The starting design is a nanobody (VHH) modelled against the bacterial spore protein SP21.

Target sequence: MYRAGVERARRRNRVSRVPYENPNRRVWIPSVDVYETDNEYIINAELPGVSREDIAVELKNEVLLIKGERKPADNLLKGANLVKGESVYGPFTRRFILPPDADADNVKARYTNGVLSVVIPKRKEVQPKRVEIEVK

Starting nanobody: EVKLVESGGGLVQPGGSLRLSCAASGSIESLKIMGWYRQTPGKQRDLVADIDKNNIEFYGDSVKGRFTISRDNTKNTVYLQMNSLKPEDTAVYYCYGKHEGHGKYWGQGTQVTVSS

The predicted pose of the binder on its target:
């Protein structure tokens, strides 16, 4: 009895090859982890498939902005038919309010294997206890 | 139209230092990013370092802590200070620039060779 339901679900997924458009258009929001050490704040953003040139990191008024655009791979256009799409593409933005002890003049970034690591040193004259970076 | 000219490459022993320069010309002050890629034969170009118009420095993983990028906006020039050079750093180093649109510009490359 229950076996028939499972088989129909599998066949329905394969028969329904028509590209599925999510009726609620989704904006891609990259996953981010934020770390604090004695000397630094570290923001790790997961940006799979995003080229360095499509990433911007901006800093203004103690707000750090990570923005860019996630584009489909070019090889998806070479005669391939989309069978199932779970990825979200398009422009992305993440905002972080930096604590007062963050040294905005010495921000450095590294981008490898689809992970952007933004490192913000702490100012040496300030001894923060524990600071939470607000995400908007 | 932008022209990028690299200089400062050459032969150096392991552990040594070199400083690369890349001057931009063609009256382009709207370059969003300037920096360096490198290429060894048979491989694609890898990011070494770049610096954007907000002075945020980006580094490739293999050069962190050894290389420093800097910019002189009055000369439209970026510099790459390369310290503690290793044989693995042997490559052609290309200056790279990106305009705020989609314009991408490459220099002709300068050879850096690290060997005894």
């Amino acid at each position: 009895m229950y076996r028939a339901g499972v088989e129909r679900a599998r066949r329905r997924n394969r028969v329904s090859r028509v590209p599925y458009e999510n009726p609620n258009r989704r904006v891609w929001i990259p996953s981010v982890d934020v770390y604090e050490t004695d000397n630094e704040y570290i923001i790790n953003a997961e940006l799979p498939g995003v080229s360095r040139e499509d990433i911007a990191v901006e800093l203004k008024n103690e707000v750090l902005l990570i923005k860019g655009e996630r584009k489909p791979a070019d090889n998806l256009l070479k005669g391939a038919n989309l069978v199932k799409g779970e990825s979200v593409y398009g422009p992305f933005t993440r905002r972080f309010i930096l604590p007062p002890d963050a040294d905005a003049d010495n921000v450095k970034a590294r981008y490898t294997n689809g992970v952007l690591s933004v490192v913000i040193p702490k100012r040496k004259e300030v001894q923060p206890k524990r600071v939470e970076i607000e995400v908007k | 139209e932008v022209k990028l000219v690299e200089s400062g490459g050459g032969l150096v022993q392991p552990g040594g230092s070199l400083r690369l320069s890349c001057a931009a010309s063609g009256s382009i002050e709207s370059l969003k990013i300037m920096g360096w890629y490198r290429q060894t034969p048979g491989k694609q170009r890898d990011l070494v370092a770049d610096i954007d118009k907000n002075n945020i420095e980006f580094y490739g993983d293999s050069v962190k802590g050894r290389f420093t990028i800097s910019r002189d906006n009055t000369k439209n020039t970026v510099y790459l200070q390369m310290n503690s050079l290793k044989p693995e750093d042997t490559a052609v180093y290309y200056c790279y620039g990106k305009h705020e649109g989609h314009g991408k510009y490459w220099g002709q490359g300068t050879q850096v060779t690290v060997s005894s």

Every structure and outcome here is computed, not measured. Residues are numbered sequentially along each chain, not by an antibody scheme.

The nanobody's CDR2 lies along a target strand, with Glu57 and Tyr59 hydrogen-bonding backbone to backbone with target Ala109. Between them, Phe58 rests on target Arg52, Val57, Ala109 and Leu116. Binder Asp50, Glu57, Asp61 and Lys104 form salt bridges with target Arg52, Lys108, Arg110 and Glu53, respectively.

## Design 1

Q: What does K98Y do in CDR3?

A: It outperforms the start in silico and becomes the incumbent. Binder Lys98 lay against target Glu53 and hydrogen-bonded to its backbone. Tyrosine keeps only the packing, so its broad ring may suit this loop better than a flexible chain.

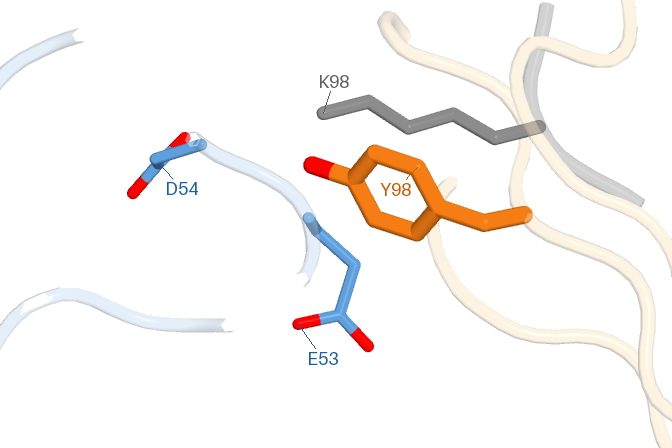
K98Y beside target Glu53 and Asp54, with the old side chain gray, the new one orange and target residues blue. Dashes in these pictures mark polar contacts in a single prediction; the text counts only contacts that most of the models share.

## Design 2

Q: How does I33L fare in CDR1?

A: It underperforms the incumbent in silico. Binder Ile33 touches target Arg52 and Glu53, whereas leucine reaches only Arg52. The two are the same size, so shape probably matters.

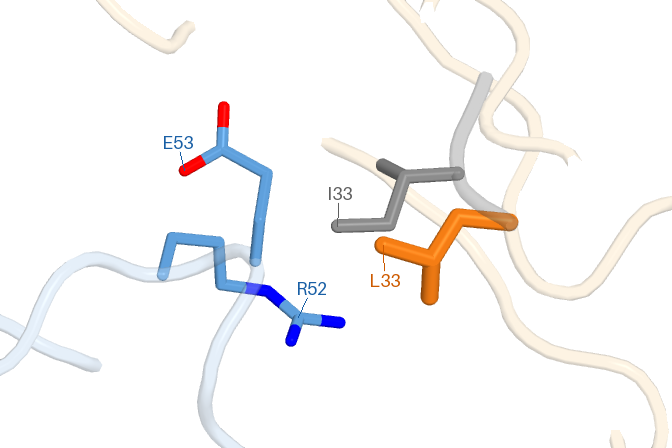
I33L with target Arg52 and Glu53.

## Design 3

Q: What follows from E57D in CDR2?

A: The swap is predicted to be damaging. The backbone bond to target Ala109 survives, but the salt bridge to Lys108 goes. Aspartate may be too short to reach it, leaving a charge without a partner.

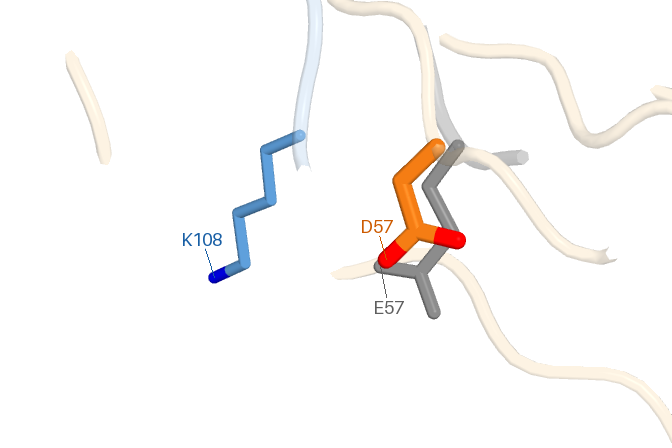
E57D with target Lys108.

## Design 4

Q: What about Y59I in CDR2?

A: It is predicted to be tolerated, with no gain, so the incumbent stays. Isoleucine loses the ring's contact with target Lys108 but keeps the backbone bond to Ala109. Binder Phe58 gains contact with target Tyr111, perhaps offsetting the loss.

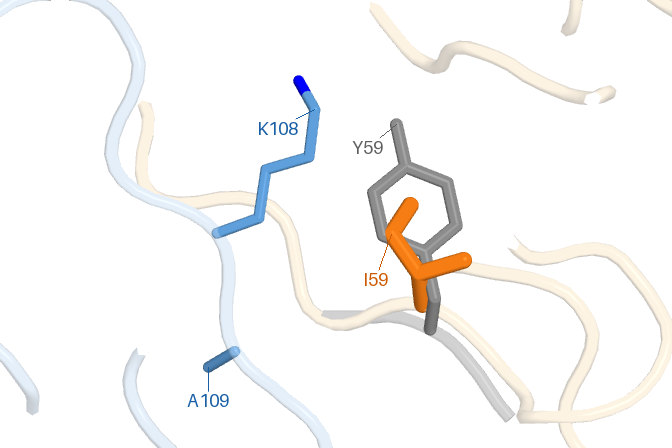
Y59I with target Lys108 and Ala109.

## Design 5

Q: How does N54I compare?

A: This CDR2 swap underperforms in silico. Binder Asn54 only grazes target Val57 and Glu58, and isoleucine also brushes Leu59. These faint contacts do not explain the decline.

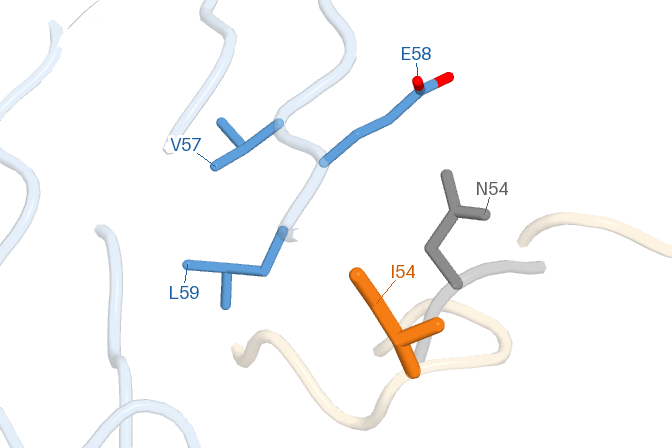
N54I with target Val57, Glu58 and Leu59.

## Design 6

Q: What happens with D50Y in CDR2?

A: It is predicted to be severely damaging. Binder Asp50 pairs with target Arg52, and with tyrosine the complex cannot be modelled reliably. Lost charge, added bulk or both could be responsible.

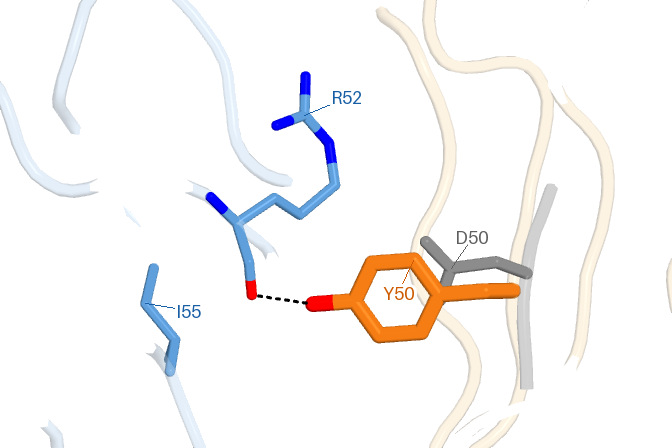
D50Y with target Arg52 and Ile55.

## Design 7

Q: What do I33V+F58N do together?

A: The pair underperforms badly in silico, and no dependable arrangement emerges. Valine shortens the binder side chain that touched target Arg52 and Glu53, while asparagine replaces the ring on Val57, Ala109 and Leu116. Their effects cannot be separated here.

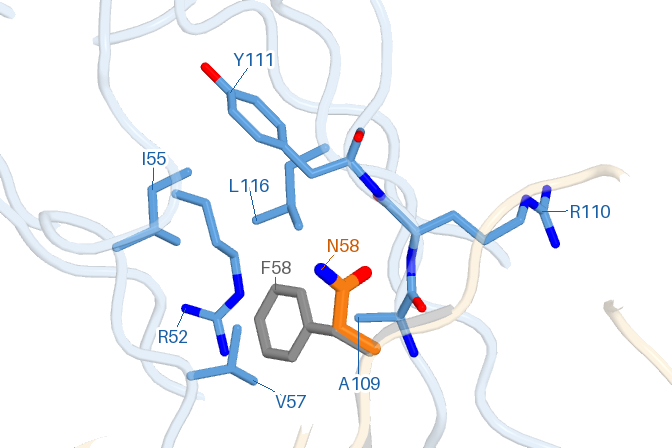
F58N, laid onto the earlier design's pose, with target Arg52, Val57, Ala109, Leu116 and neighbors.

## Design 8

Q: And F58S by itself?

A: Heavy damage is predicted, and the nanobody's placement becomes uncertain. Small, polar serine presumably cannot cover the largely nonpolar target patch beneath binder Phe58. Losing this ring could also be enough to explain the previous design.

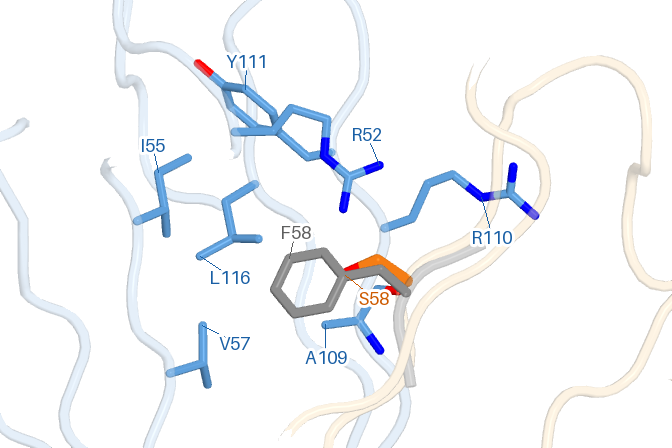
F58S with target Arg52, Val57, Ala109, Leu116 and neighbors.

## Design 9

Q: Where does Y98L lead?

A: In silico, it underperforms the incumbent. Leucine still rests on target Glu53, but binder Tyr96 loses its hydrogen bond to that residue. The ring at 98 may help position this part of CDR3.

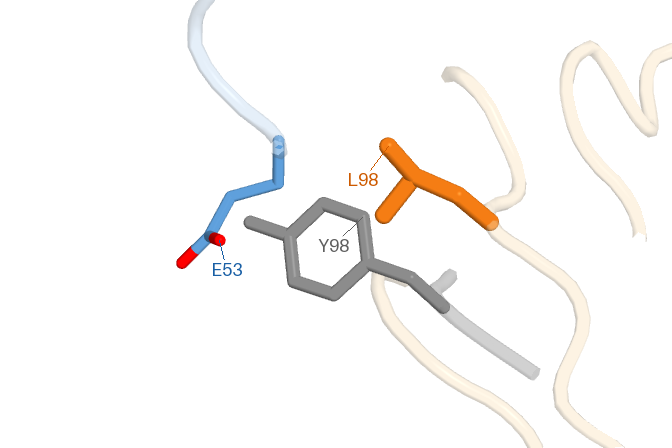
Y98L with target Glu53.

## Design 10

Q: How does I56W+E57K fare in CDR2?

A: The combination is predicted to be highly damaging and yields no trustworthy pose. Tryptophan adds bulk where binder Ile56 met target Val57, and lysine puts a positive charge where binder Glu57 paired with target Lys108. Crowding and repulsion are both plausible, but neither swap is isolated.

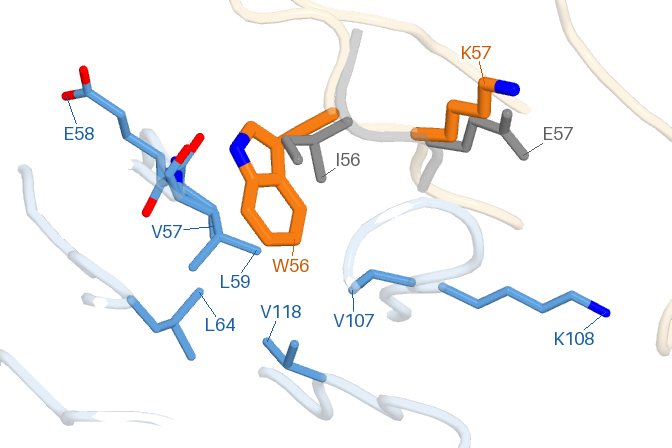
I56W+E57K with target Val57, Val107, Lys108 and neighbors.

## Design 11

Q: What comes of I33T+Y98K?

A: This design underperforms in silico. Binder Thr33 makes no lasting contact, Lys98 only skims target Glu53, and Tyr96 loses its bond there. New links, from binder Lys32 to target Glu58 and binder Glu57 to target Val107, apparently fail to compensate. Either swap may contribute.

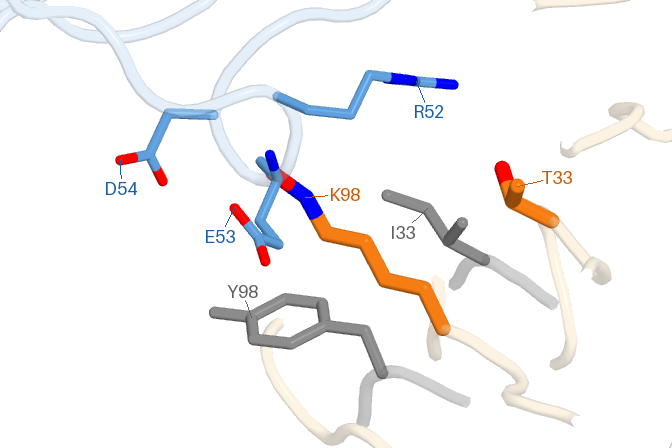
I33T+Y98K with target Arg52, Glu53 and Asp54.

## Design 12

Q: What do D52S+Y59W do in CDR2?

A: Together they are predicted to be advantageous and become the incumbent. Binder Asp52 hardly touched the target, and serine makes no stable contact. Binder Trp59 leans on target Arg110 instead of Lys108 and adds a backbone bond to Tyr111.

Binder Glu57 loses its salt bridge but bonds to the backbone of target Val107. Binder Lys32 and Ile56 engage target Glu58, while Tyr96 and Tyr98 release Glu53. Longer strand pairing may explain the gain, though neither swap can be credited alone.

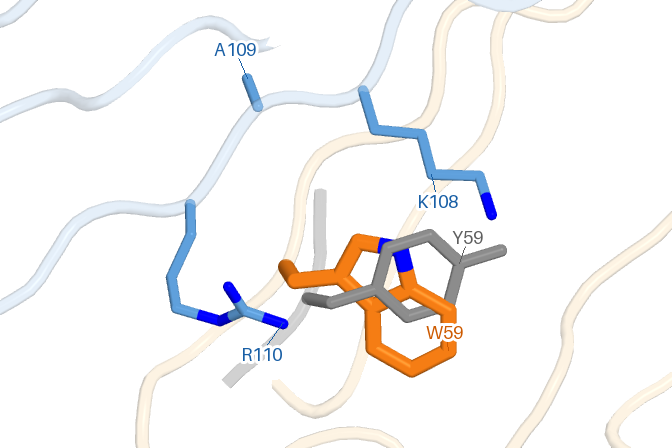
Y59W with target Lys108, Ala109 and Arg110.

## Design 13

Q: What is the effect of E57T?

A: It outperforms the incumbent in silico and is carried forward. Binder Glu57, by now without its salt bridge, lay against target Lys108. Threonine drops that contact and the Val107 bond but keeps the Ala109 bond. Binder Lys32 switches from target Glu58 to the Glu53 backbone, and Ile33 regains Arg52 and Glu53. Threonine's preference for strands, which aspartate lacks, may help.

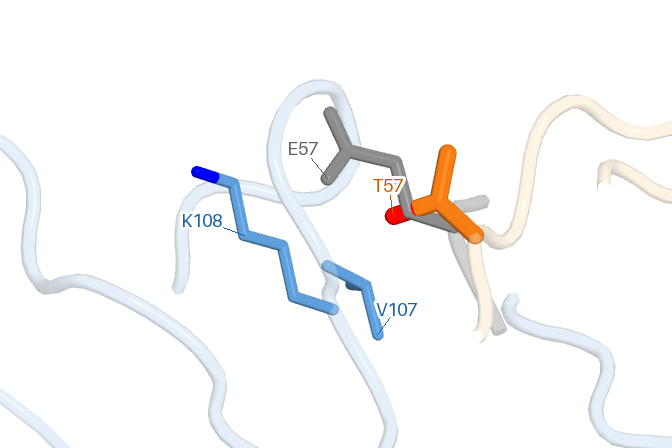
E57T with target Val107 and Lys108.

## Design 14

Q: What does W59Y do at this point?

A: It underperforms sharply in silico. Binder Trp59 now rests on target Lys108 and bonds to Ala109, and with tyrosine no convincing complex forms. Tyrosine served earlier, so the need for tryptophan seems to depend on the swaps at 52 and 57. The contacts do not show why.

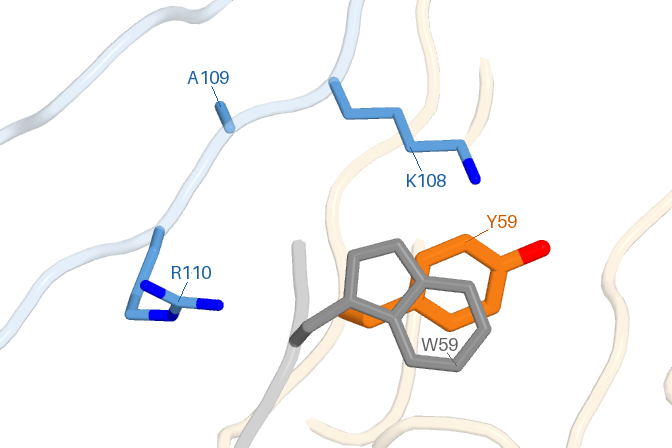
W59Y with target Lys108, Ala109 and Arg110.

## Design 15

Q: How does F58L compare?

A: The prediction is that it is damaging. Leucine keeps target Arg52, Ala109 and Tyr111 and adds Arg110, but loses Val57 and Leu116. A smaller nonpolar side chain seems able to hold the pose without filling the patch.

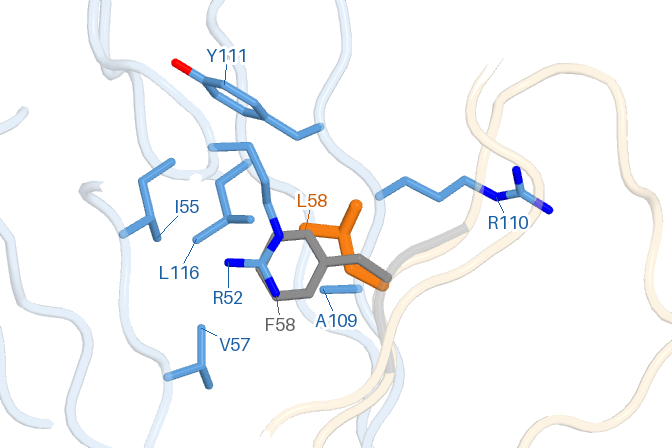
F58L with target Arg52, Val57, Ala109, Leu116 and neighbors.

## Design 16

Q: What happens with F58D?

A: It underperforms by a wide margin in silico, leaving the binding position unresolved. Although target Arg52 is nearby, burying a charge against Val57, Ala109 and Leu116 is probably costly.

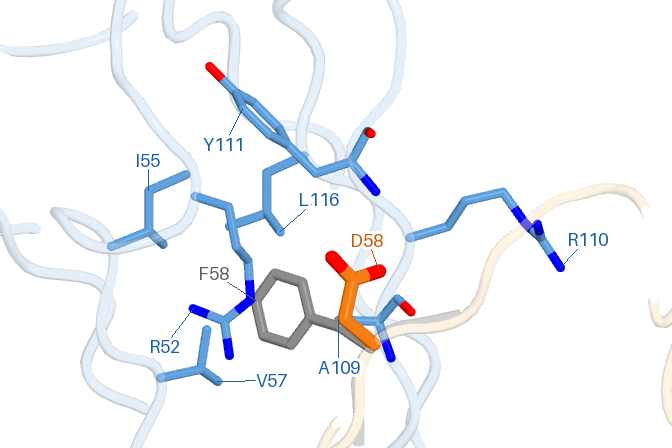
F58D, laid onto the earlier design's pose, with target Arg52, Val57, Ala109, Leu116 and neighbors.

## Design 17

Q: What does K32P do in CDR1?

A: The swap is predicted to be very damaging. Binder Lys32 hydrogen-bonded to the backbone of target Glu53, while proline makes no persistent contact. Binder Ile33 and Tyr96 also lose their hold on that loop, although Thr57 gains a backbone bond to target Val107. Proline's rigidity may reshape CDR1.

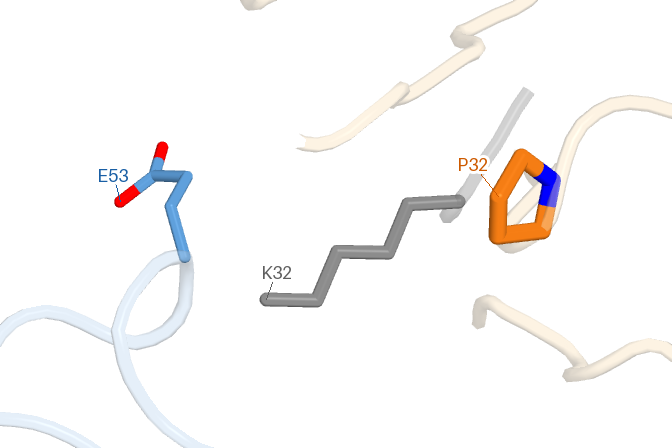
K32P with target Glu53.

## The best design

Design 13, carrying D52S+E57T+Y59W+K98Y, is the best overall. It far outperforms the start in silico, and its interface is modelled with confidence.

Final nanobody: EVKLVESGGGLVQPGGSLRLSCAASGSIESLKIMGWYRQTPGKQRDLVADISKNNITFWGDSVKGRFTISRDNTKNTVYLQMNSLKPEDTAVYYCYGYHEGHGKYWGQGTQVTVSS

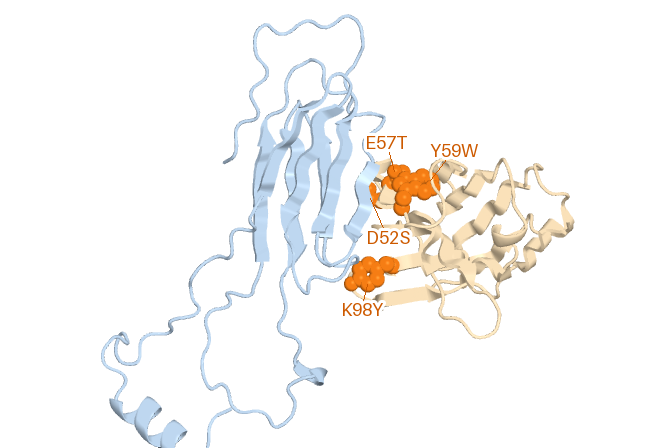
The final complex, with the target pale blue, the binder pale orange and side chains that differ from the start as orange spheres.

## What this target wants

The predictions favor a CDR2 that pairs backbone to backbone with target Ala109 and sets Phe58 on the patch formed by target Arg52, Val57, Ala109, Tyr111 and Leu116. On either side of that ring, they prefer binder Thr57 and Trp59, at least alongside Ser52. Binder Asp50 supplies a compact acid for target Arg52. Binder Asp61 pairs with target Arg110, though it was never varied.

At the target's Arg52–Glu53 loop, the models favor binder Lys32 for hydrogen bonding, Ile33 for its branched shape and Tyr98 for its ring, with Tyr96 bonding to Glu53.

In the binder, they argue against smaller, polar or charged side chains at 58, tyrosine at 50, proline at 32, leucine at 33 or 98, isoleucine at 54, aspartate at 57, and Trp56 combined with Lys57.